Client: This site on a Cryptosporidium GRAM domain-containing protein poses a mixed chemical problem: a strand edge offers backbone hydrogen bonds, while the neighboring helix interleaves greasy and positively charged side chains. How does a 63-residue minibinder satisfy both?

The target is: MSINPELMSHVDSDQLRPILKSDERILLTRGFVKFQLKSSNEKFQGYGSVIVTTNRIVLIRTGDIDKPSNFVSLELPLCNIDKVEFHQPILFPSYIEGIVKPTPNAMYSLPSISSWWISFYKGGCCTFIKCFFRIYRSVVHTQNVNDAKSKSLFEFLYLK

The starting binder is: QIELTFTKDKKGHLVARLTIDQIENGRKIDIVMEVEFPDLNSSDSEQRKEFFEIALFLFELFR

Structure prediction before any mutation:
């Protein structure tokens, strides 16, 4: 995961969105979320929007929960997400939570496993959940295929 | 590997829990969905429909 991935304004609006990588597409944009990420002794929290792409979740902060913050956005690479839980309690907004592993060799990556949650305080959770799990399943499958290929190449090069 | 359970909590609320615990090509997939329903007699039919819609979606996606 990373702090402050590159963003740009949408044409004809003040709406921020991530600068996409090659072959990356935005699948869903959802406003009115509260979110938090904890890593070691650091806590990044706020409210704003969440963007699901084919590669990552991007959280963009537009407001503060209880004290001022100076970060703009957070990136959660889908391939580093694990232990995902979705909860719908009786008297509270639905929320999704999980962990995210650090991105090796990333310039702005936090160094340890982080925990995160996203709360949908004005609804829209069902659409988000379907979009997220569909792409998450695809990313996990692709990663497993690539890991198998890399392991086979390693065995070929180093075990004969 | 996929399990759907219904229990009652201490306040009598129905708790529906779907767990997905799979191994795919050596990687563990571990997903939980948990929804709490109020009193069955005052139940929100839209909340139940939404739960089963999501649960069926996840079941089909990970089966």
């Amino acid at each position: 995961m990373s702090i402050n991935p590159e963003l740009m304004s949408h044409v004809d609006s003040d709406q921020l969105r991530p600068i996409l990588k090659s072959d990356e597409r935005i699948l869903l944009t959802r406003g009115f979320v509260k979110f938090q990420l904890k890593s070691s002794n650091e806590k990044f929290q706020g409210y704003g929007s969440v963007i699901v792409t084919t590669n990552r979740i991007v959280l963009i902060r537009t407001g503060d929960i209880d004290k001022p913050s100076n970060f703009v956005s957070l990136e959660l690479p889908l391939c580093n997400i694990d232990k995902v839980e979705f909860h719908q309690p009786i008297l509270f907004p639905s929320y999704i939570e999980g962990i995210v592993k650090p991105t090796p060799n990333a310039m702005y990556s936090l160094p340890s496993i982080s925990s995160w949650w996203i709360s949908f305080y004005k609804g829209g959770c069902c659409t988000f959940i379907k979009c997220f799990f569909r792409i998450y399943r695809s990313v996990v499958h692709t990663q497993n295929v690539n890991d198998a290929k890399s392991k086979s190449l390693f065995e070929f090069l180093y075990l004969k | 590997q996929i399990e759907l359970t219904f229990t009652k909590d201490k306040k009598g609320h129905l708790v529906a829990r779907l767990t997905i615990d799979q191994i795919e090509n050596g990687r563990k997939i571990d997903i939980v969905m948990e929804v709490e329903f109020p009193d069955l007699n005052s139940s929100d039919s839209e909340q139940r429909k939404e739960f089963f819609e999501i649960a069926l979606f996840l079941f089909e996606l990970f089966r």

Consultant: It pairs its third strand with the target's V84 to Q88 and lays its helix against the target's C126 to R137. All structures and binding effects here are computed, not measured. Each candidate is compared with the parent, the best design so far. Residues we discuss numbered up to 63 are the binder's, and higher ones are the target's.

Client: What does F62->R do in the binder's helix?

Consultant: It is strongly disfavored by the calculation. F62 rests against the target's F133 and R137, whereas the arginine candidate has no reliable predicted binding arrangement. It probably suffers from both losing an aromatic partner for F133 and bringing positive charge near R137.

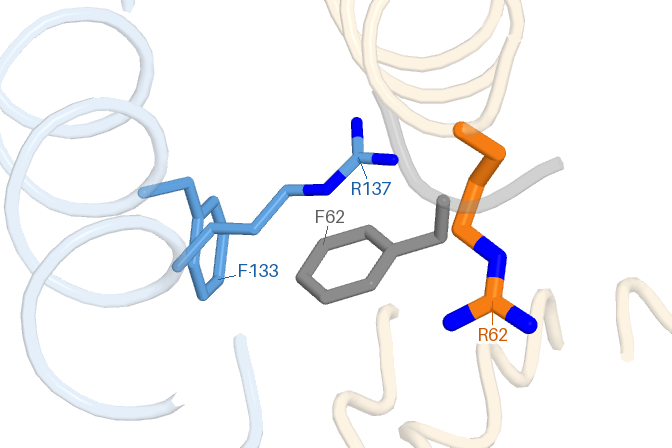
F62->R beside the target's F133 and R137, with the old side chain gray, the new one orange and target residues blue. Here and below, any dashes link polar atoms that lie close in one sampled model; some don't hold up in repeat predictions, and the text doesn't count them.

Client: And E24->D, on the second strand?

Consultant: It is computed to be neutral. The shorter acid keeps the salt bridge to R137 and the hydrogen bond to H141. A backbone hydrogen bond to N144 appears, while R27 loses its bond to Q143, perhaps an even trade.

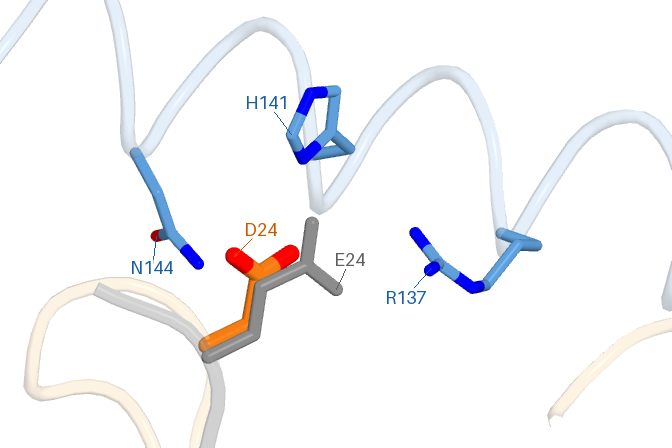
E24->D with the target's R137, H141 and N144.

Client: How about I54->L, in the helix?

Consultant: The calculation favors it, and this candidate becomes the parent. Isoleucine touches C126, while leucine also reaches F86 and K130. Branching farther from the backbone seems to fit the space between the target's strand and helix better, and leucine generally suits helices.

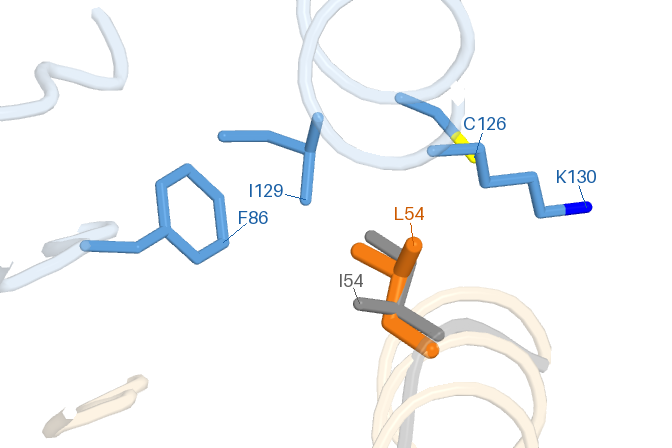
I54->L with the target's F86, C126, I129 and K130.

Client: What about E34->Q, on the pairing strand?

Consultant: That is computed to be favorable, so it joins L54 in the parent. Backbone bonds to F86 and Q88 and packing on H87 persist, although a hydrogen bond to H87 disappears. The contacts don't explain the gain, but shedding negative charge near the target's E85 might.

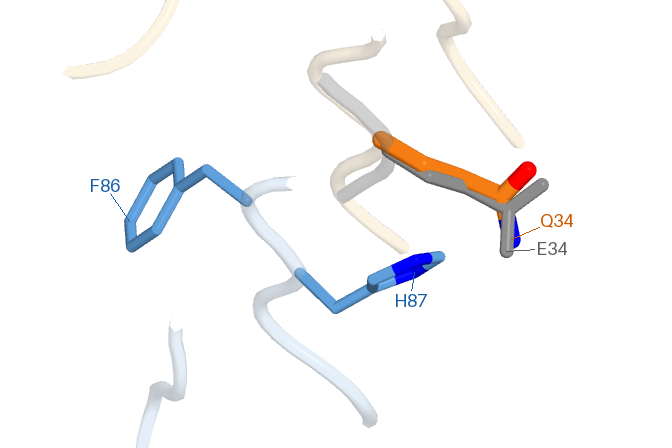
E34->Q with the target's F86 and H87.

Client: And D30->E, earlier on that strand?

Consultant: The calculation is indifferent. Glutamate keeps the backbone pairing with V84 and adds packing against K83. Elsewhere, I31 loses touch with Y136 and L61 with R134, which may offset the addition.

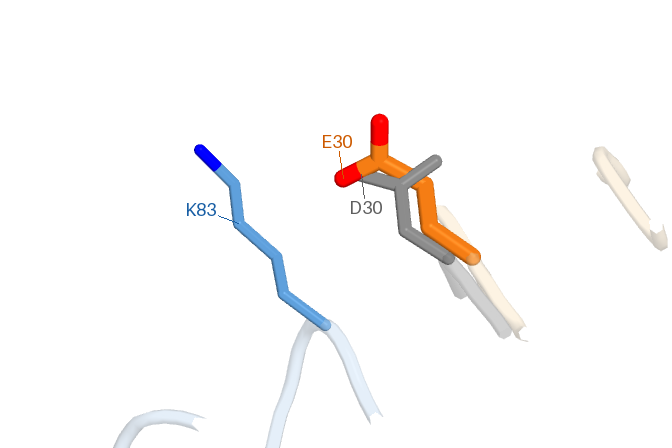
D30->E with the target's K83.

Client: What happens with E24->I?

Consultant: It also comes out neutral. In this parent, E24 lies against H141 and hydrogen-bonds to it. Isoleucine exchanges that bond for packing on V140 and a backbone bond to N144, while I31 loses Y136. An acid appears to be optional here.

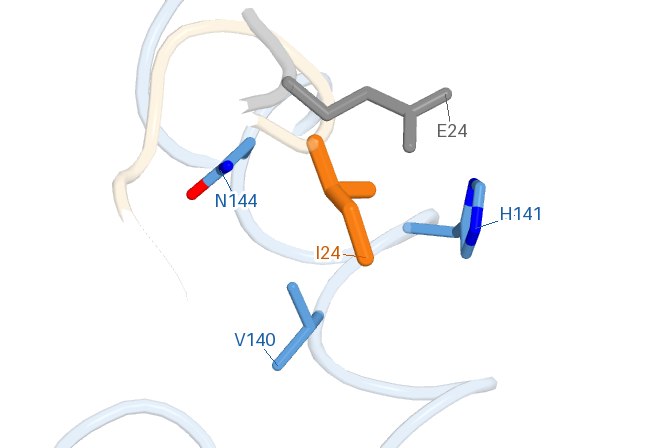
E24->I with the target's V140, H141 and N144.

Client: And F57->E, in the helix?

Consultant: This substitution is disfavored by the calculation. The ring lies against K130 and R134; glutamate forms a salt bridge with R134 but leaves K130. D30 also gains packing on K83, and E24 loses its packing on H141. Those long basic side chains seem better served by a broad aromatic face than by an exposed charge pair.

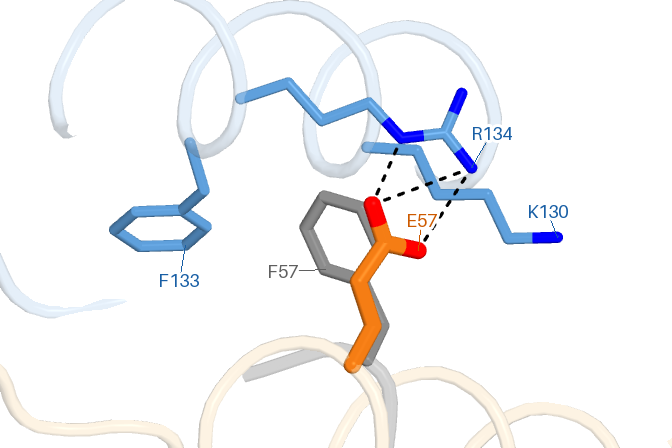
F57->E with the target's K130, F133 and R134.

Client: How does E24->Q fare?

Consultant: It makes no appreciable computed difference. Glutamine only grazes V140 and H141, giving up glutamate's hydrogen bond and packing with H141. That suggests these contacts contribute little.

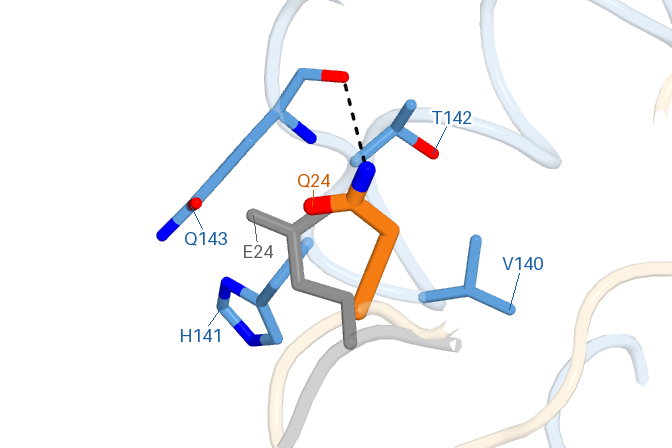
E24->Q with the target's V140, H141, T142 and Q143, the old binder overlaid on the new pose.

Client: What about V32->R, in the middle of the pairing strand?

Consultant: It is computed to be unfavorable. Both residues make backbone bonds to V84 and F86 and touch E85, and arginine forms no salt bridge with that acid. Since the contacts are unchanged, the cost may lie in losing valine's strong preference for strand geometry.

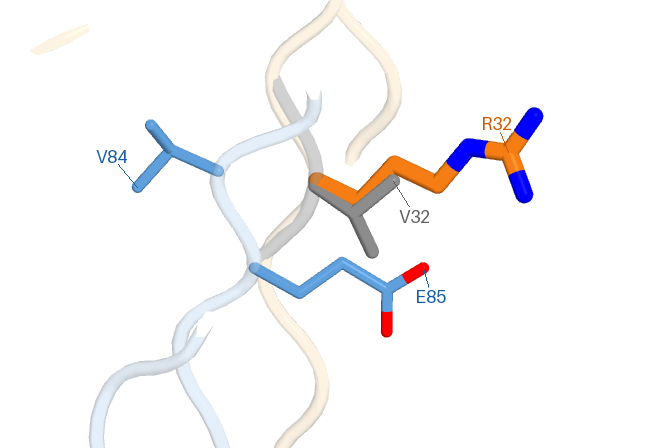
V32->R with the target's V84 and E85, the old binder overlaid on the new pose.

Client: And D30->Y?

Consultant: The calculation rates it level with the parent. Tyrosine leans on K83 and preserves the backbone pairing with V84, while packing of E24 on H141 and L61 on R134 is lost. As with glutamate, reaching K83 brings no net benefit.

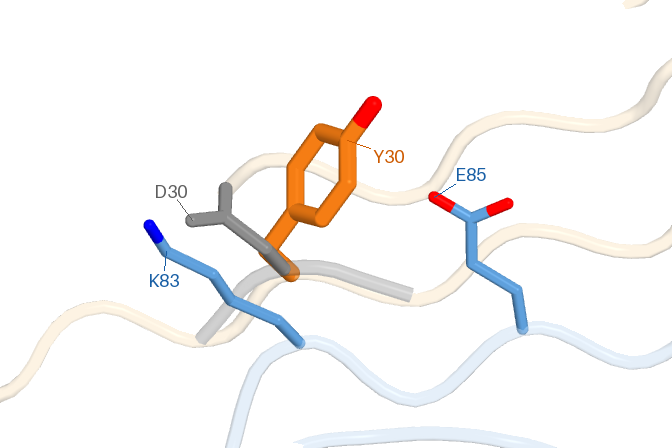
D30->Y with the target's K83 and E85.

Client: What does Q34->M do?

Consultant: The calculation disfavors it. Methionine retains the backbone bonds to F86 and Q88 and the contact with H87, though E24 loses its packing on H141. Since glutamine outperforms both glutamate and methionine, I infer that this spot prefers a polar but uncharged side chain.

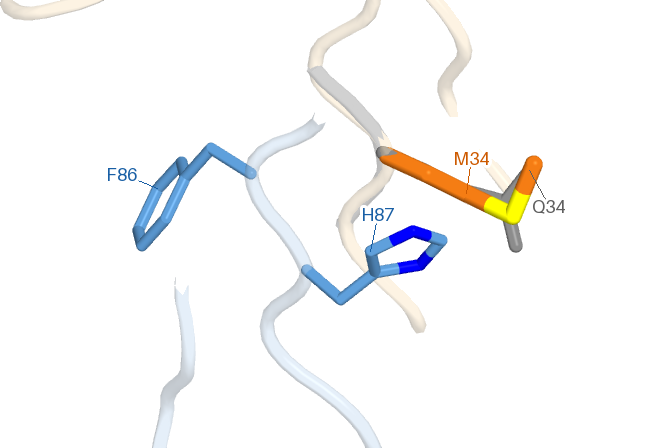
Q34->M with the target's F86 and H87.

Client: And V32->Y?

Consultant: It is computed to be unfavorable. Tyrosine keeps valine's contacts and extends to H87, but Q34 loses its own packing there, as though crowded out. With arginine also disfavored, a compact residue seems to suit position 32.

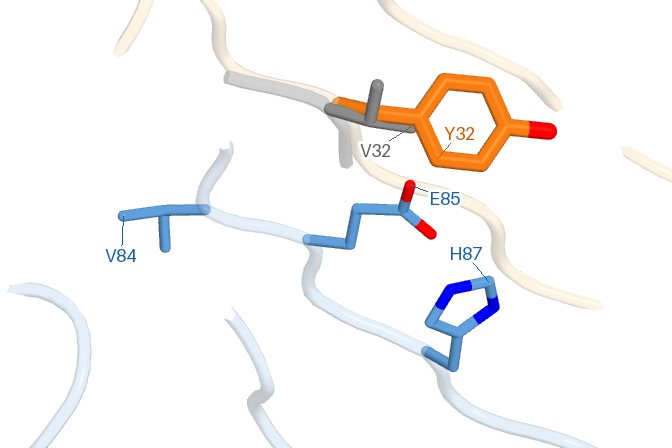
V32->Y with the target's V84, E85 and H87.

Client: What about N25->T, in a loop?

Consultant: That is heavily disfavored by the calculation. Asparagine only brushes Q143, whereas threonine settles against N144 and A148. Q22 gains a hydrogen bond to N144 and E36 one to the backbone of I90, but H13 leaves I90 and E24 leaves H141. Such scattered changes suggest a shifted binder, perhaps because asparagine permits a turn shape that threonine resists.

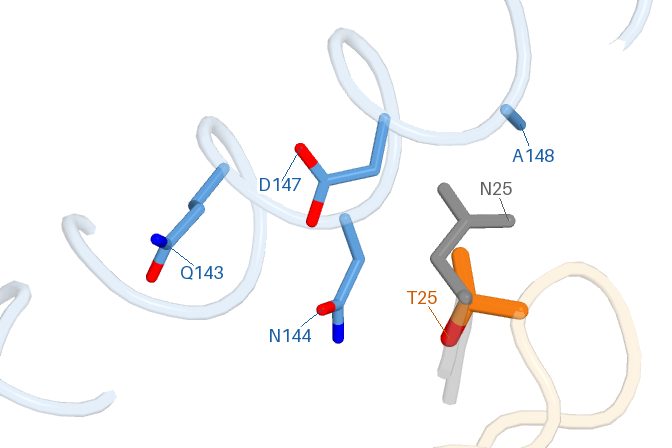
N25->T with the target's Q143, N144, D147 and A148.

Client: And E50->A, in the helix?

Consultant: Its computed effect is neutral. Glutamate makes only glancing contact with C126 in this parent, and alanine has no consistent partner, so there is apparently little to lose.

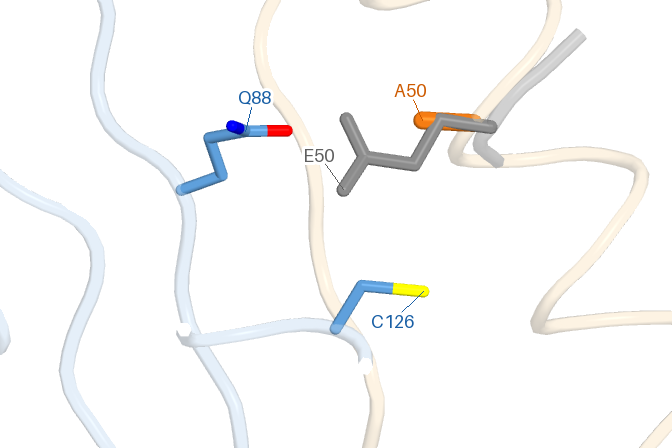
E50->A with the target's Q88 and C126.

Client: How does L61->S do, farther along the helix?

Consultant: It is disfavored by the calculation. Leucine nestles against F133, R134 and R137, while serine retains only the backbone hydrogen bond to R137. A small polar group presumably leaves that surface uncovered.

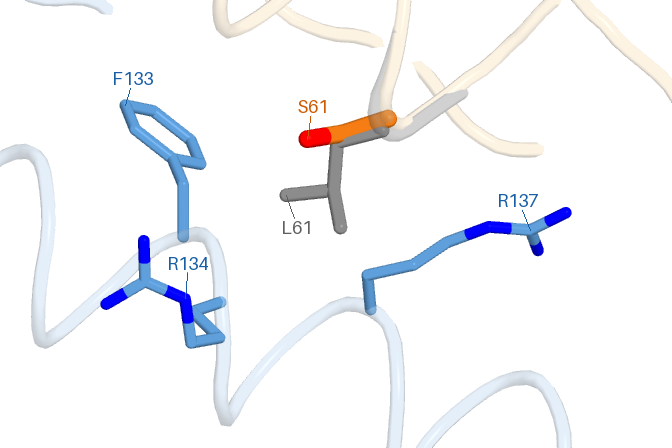
L61->S with the target's F133, R134 and R137.

Client: What about V35->R, on the pairing strand?

Consultant: It is favored by the calculation and is carried into the parent alongside L54 and Q34. Valine and arginine both lie against Q88, and no new salt bridge or hydrogen bond appears. The contacts leave this gain unexplained.

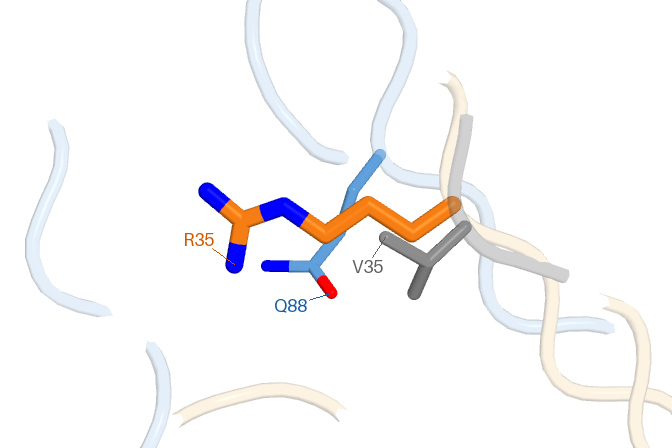
V35->R with the target's Q88.

Client: And P38->F, in the loop after that strand?

Consultant: The calculation shows no real preference. Proline touches I90, and phenylalanine adds L91, while E36 gains a hydrogen bond to the backbone of I90. However, F62 loses contact with F133, so gains at the rim may be canceled at the center.

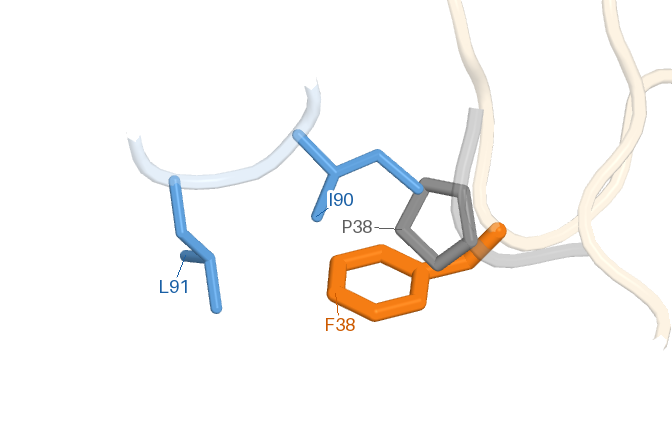
P38->F with the target's I90 and L91, the old binder overlaid on the new pose.

Client: What does L61->Y do?

Consultant: It is computed to be strongly unfavorable. In this parent, leucine touches F133, R137 and F156. Tyrosine keeps the R137 contacts and both packs and hydrogen-bonds with R134, while E50 gains contact with C126, but both target phenylalanines are abandoned. Serine also loses F133, so fitting against that ring probably matters more than size or added polar bonds.

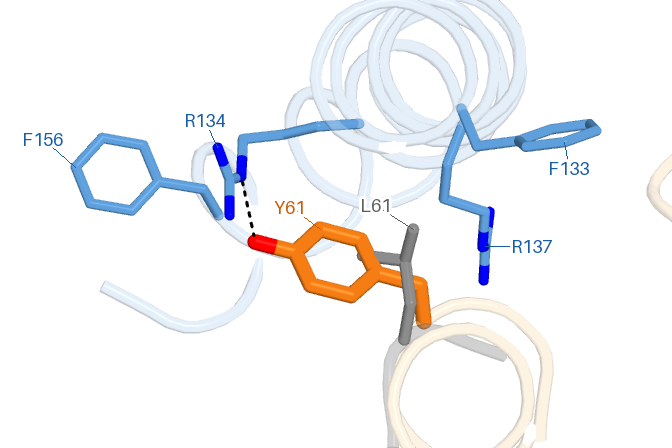
L61->Y with the target's F133, R134, R137 and F156.

Client: And R27->M, at the start of the pairing strand?

Consultant: The calculation disfavors it. Arginine hydrogen-bonds to Q143 and the backbone of C79 and I81, and lies along V140. Methionine merely touches N144. It has no side-chain donors for the target's backbone carbonyls, which likely explains the cost.

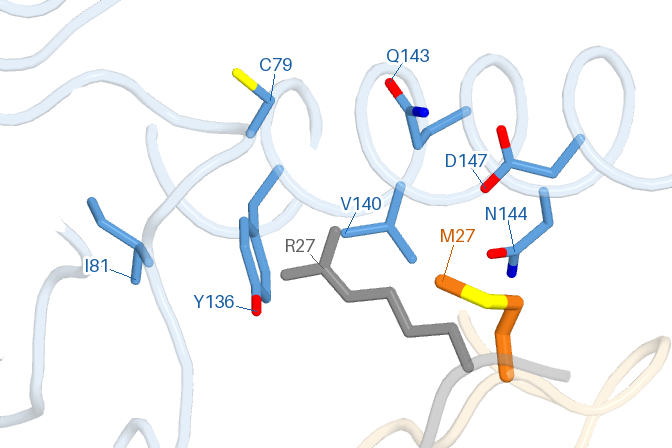
R27->M with the target's C79, I81, Y136, V140, Q143, N144 and D147.

Client: Which design is best overall?

Consultant: The one combining I54->L, E34->Q and V35->R. It is strongly favored over the start by the calculation, and its interface is predicted with confidence.

Its sequence is: QIELTFTKDKKGHLVARLTIDQIENGRKIDIVMQREFPDLNSSDSEQRKEFFELALFLFELFR

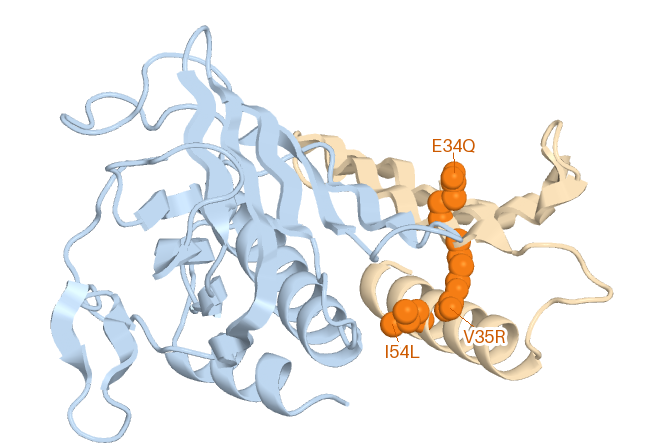
The final complex, with the target pale blue, the binder pale orange and side chains that differ from the start as orange spheres.

Client: So what does this target want from a binder?

Consultant: The predictions favor a strand whose backbone pairs with the target's V84, F86 and Q88, carrying compact valine at 32, neutral polar glutamine at 34 and, for unclear reasons, arginine at 35. They also favor R27 donating hydrogen bonds to the target's backbone, and asparagine in the loop at 25. On the binder's helix, they favor hydrophobic coverage of the target's C126 to R137, with leucine at 54 and 61 and phenylalanine at 57 and 62.

Positions 24, 30, 38 and 50 tolerate the substitutions tried. The predictions argue against charges at 57 or 62, serine or tyrosine at 61, bulk at 32, methionine at 27 or 34, and threonine at 25. Above all, they discourage trading well-fitted hydrophobic packing for a new salt bridge or hydrogen bond.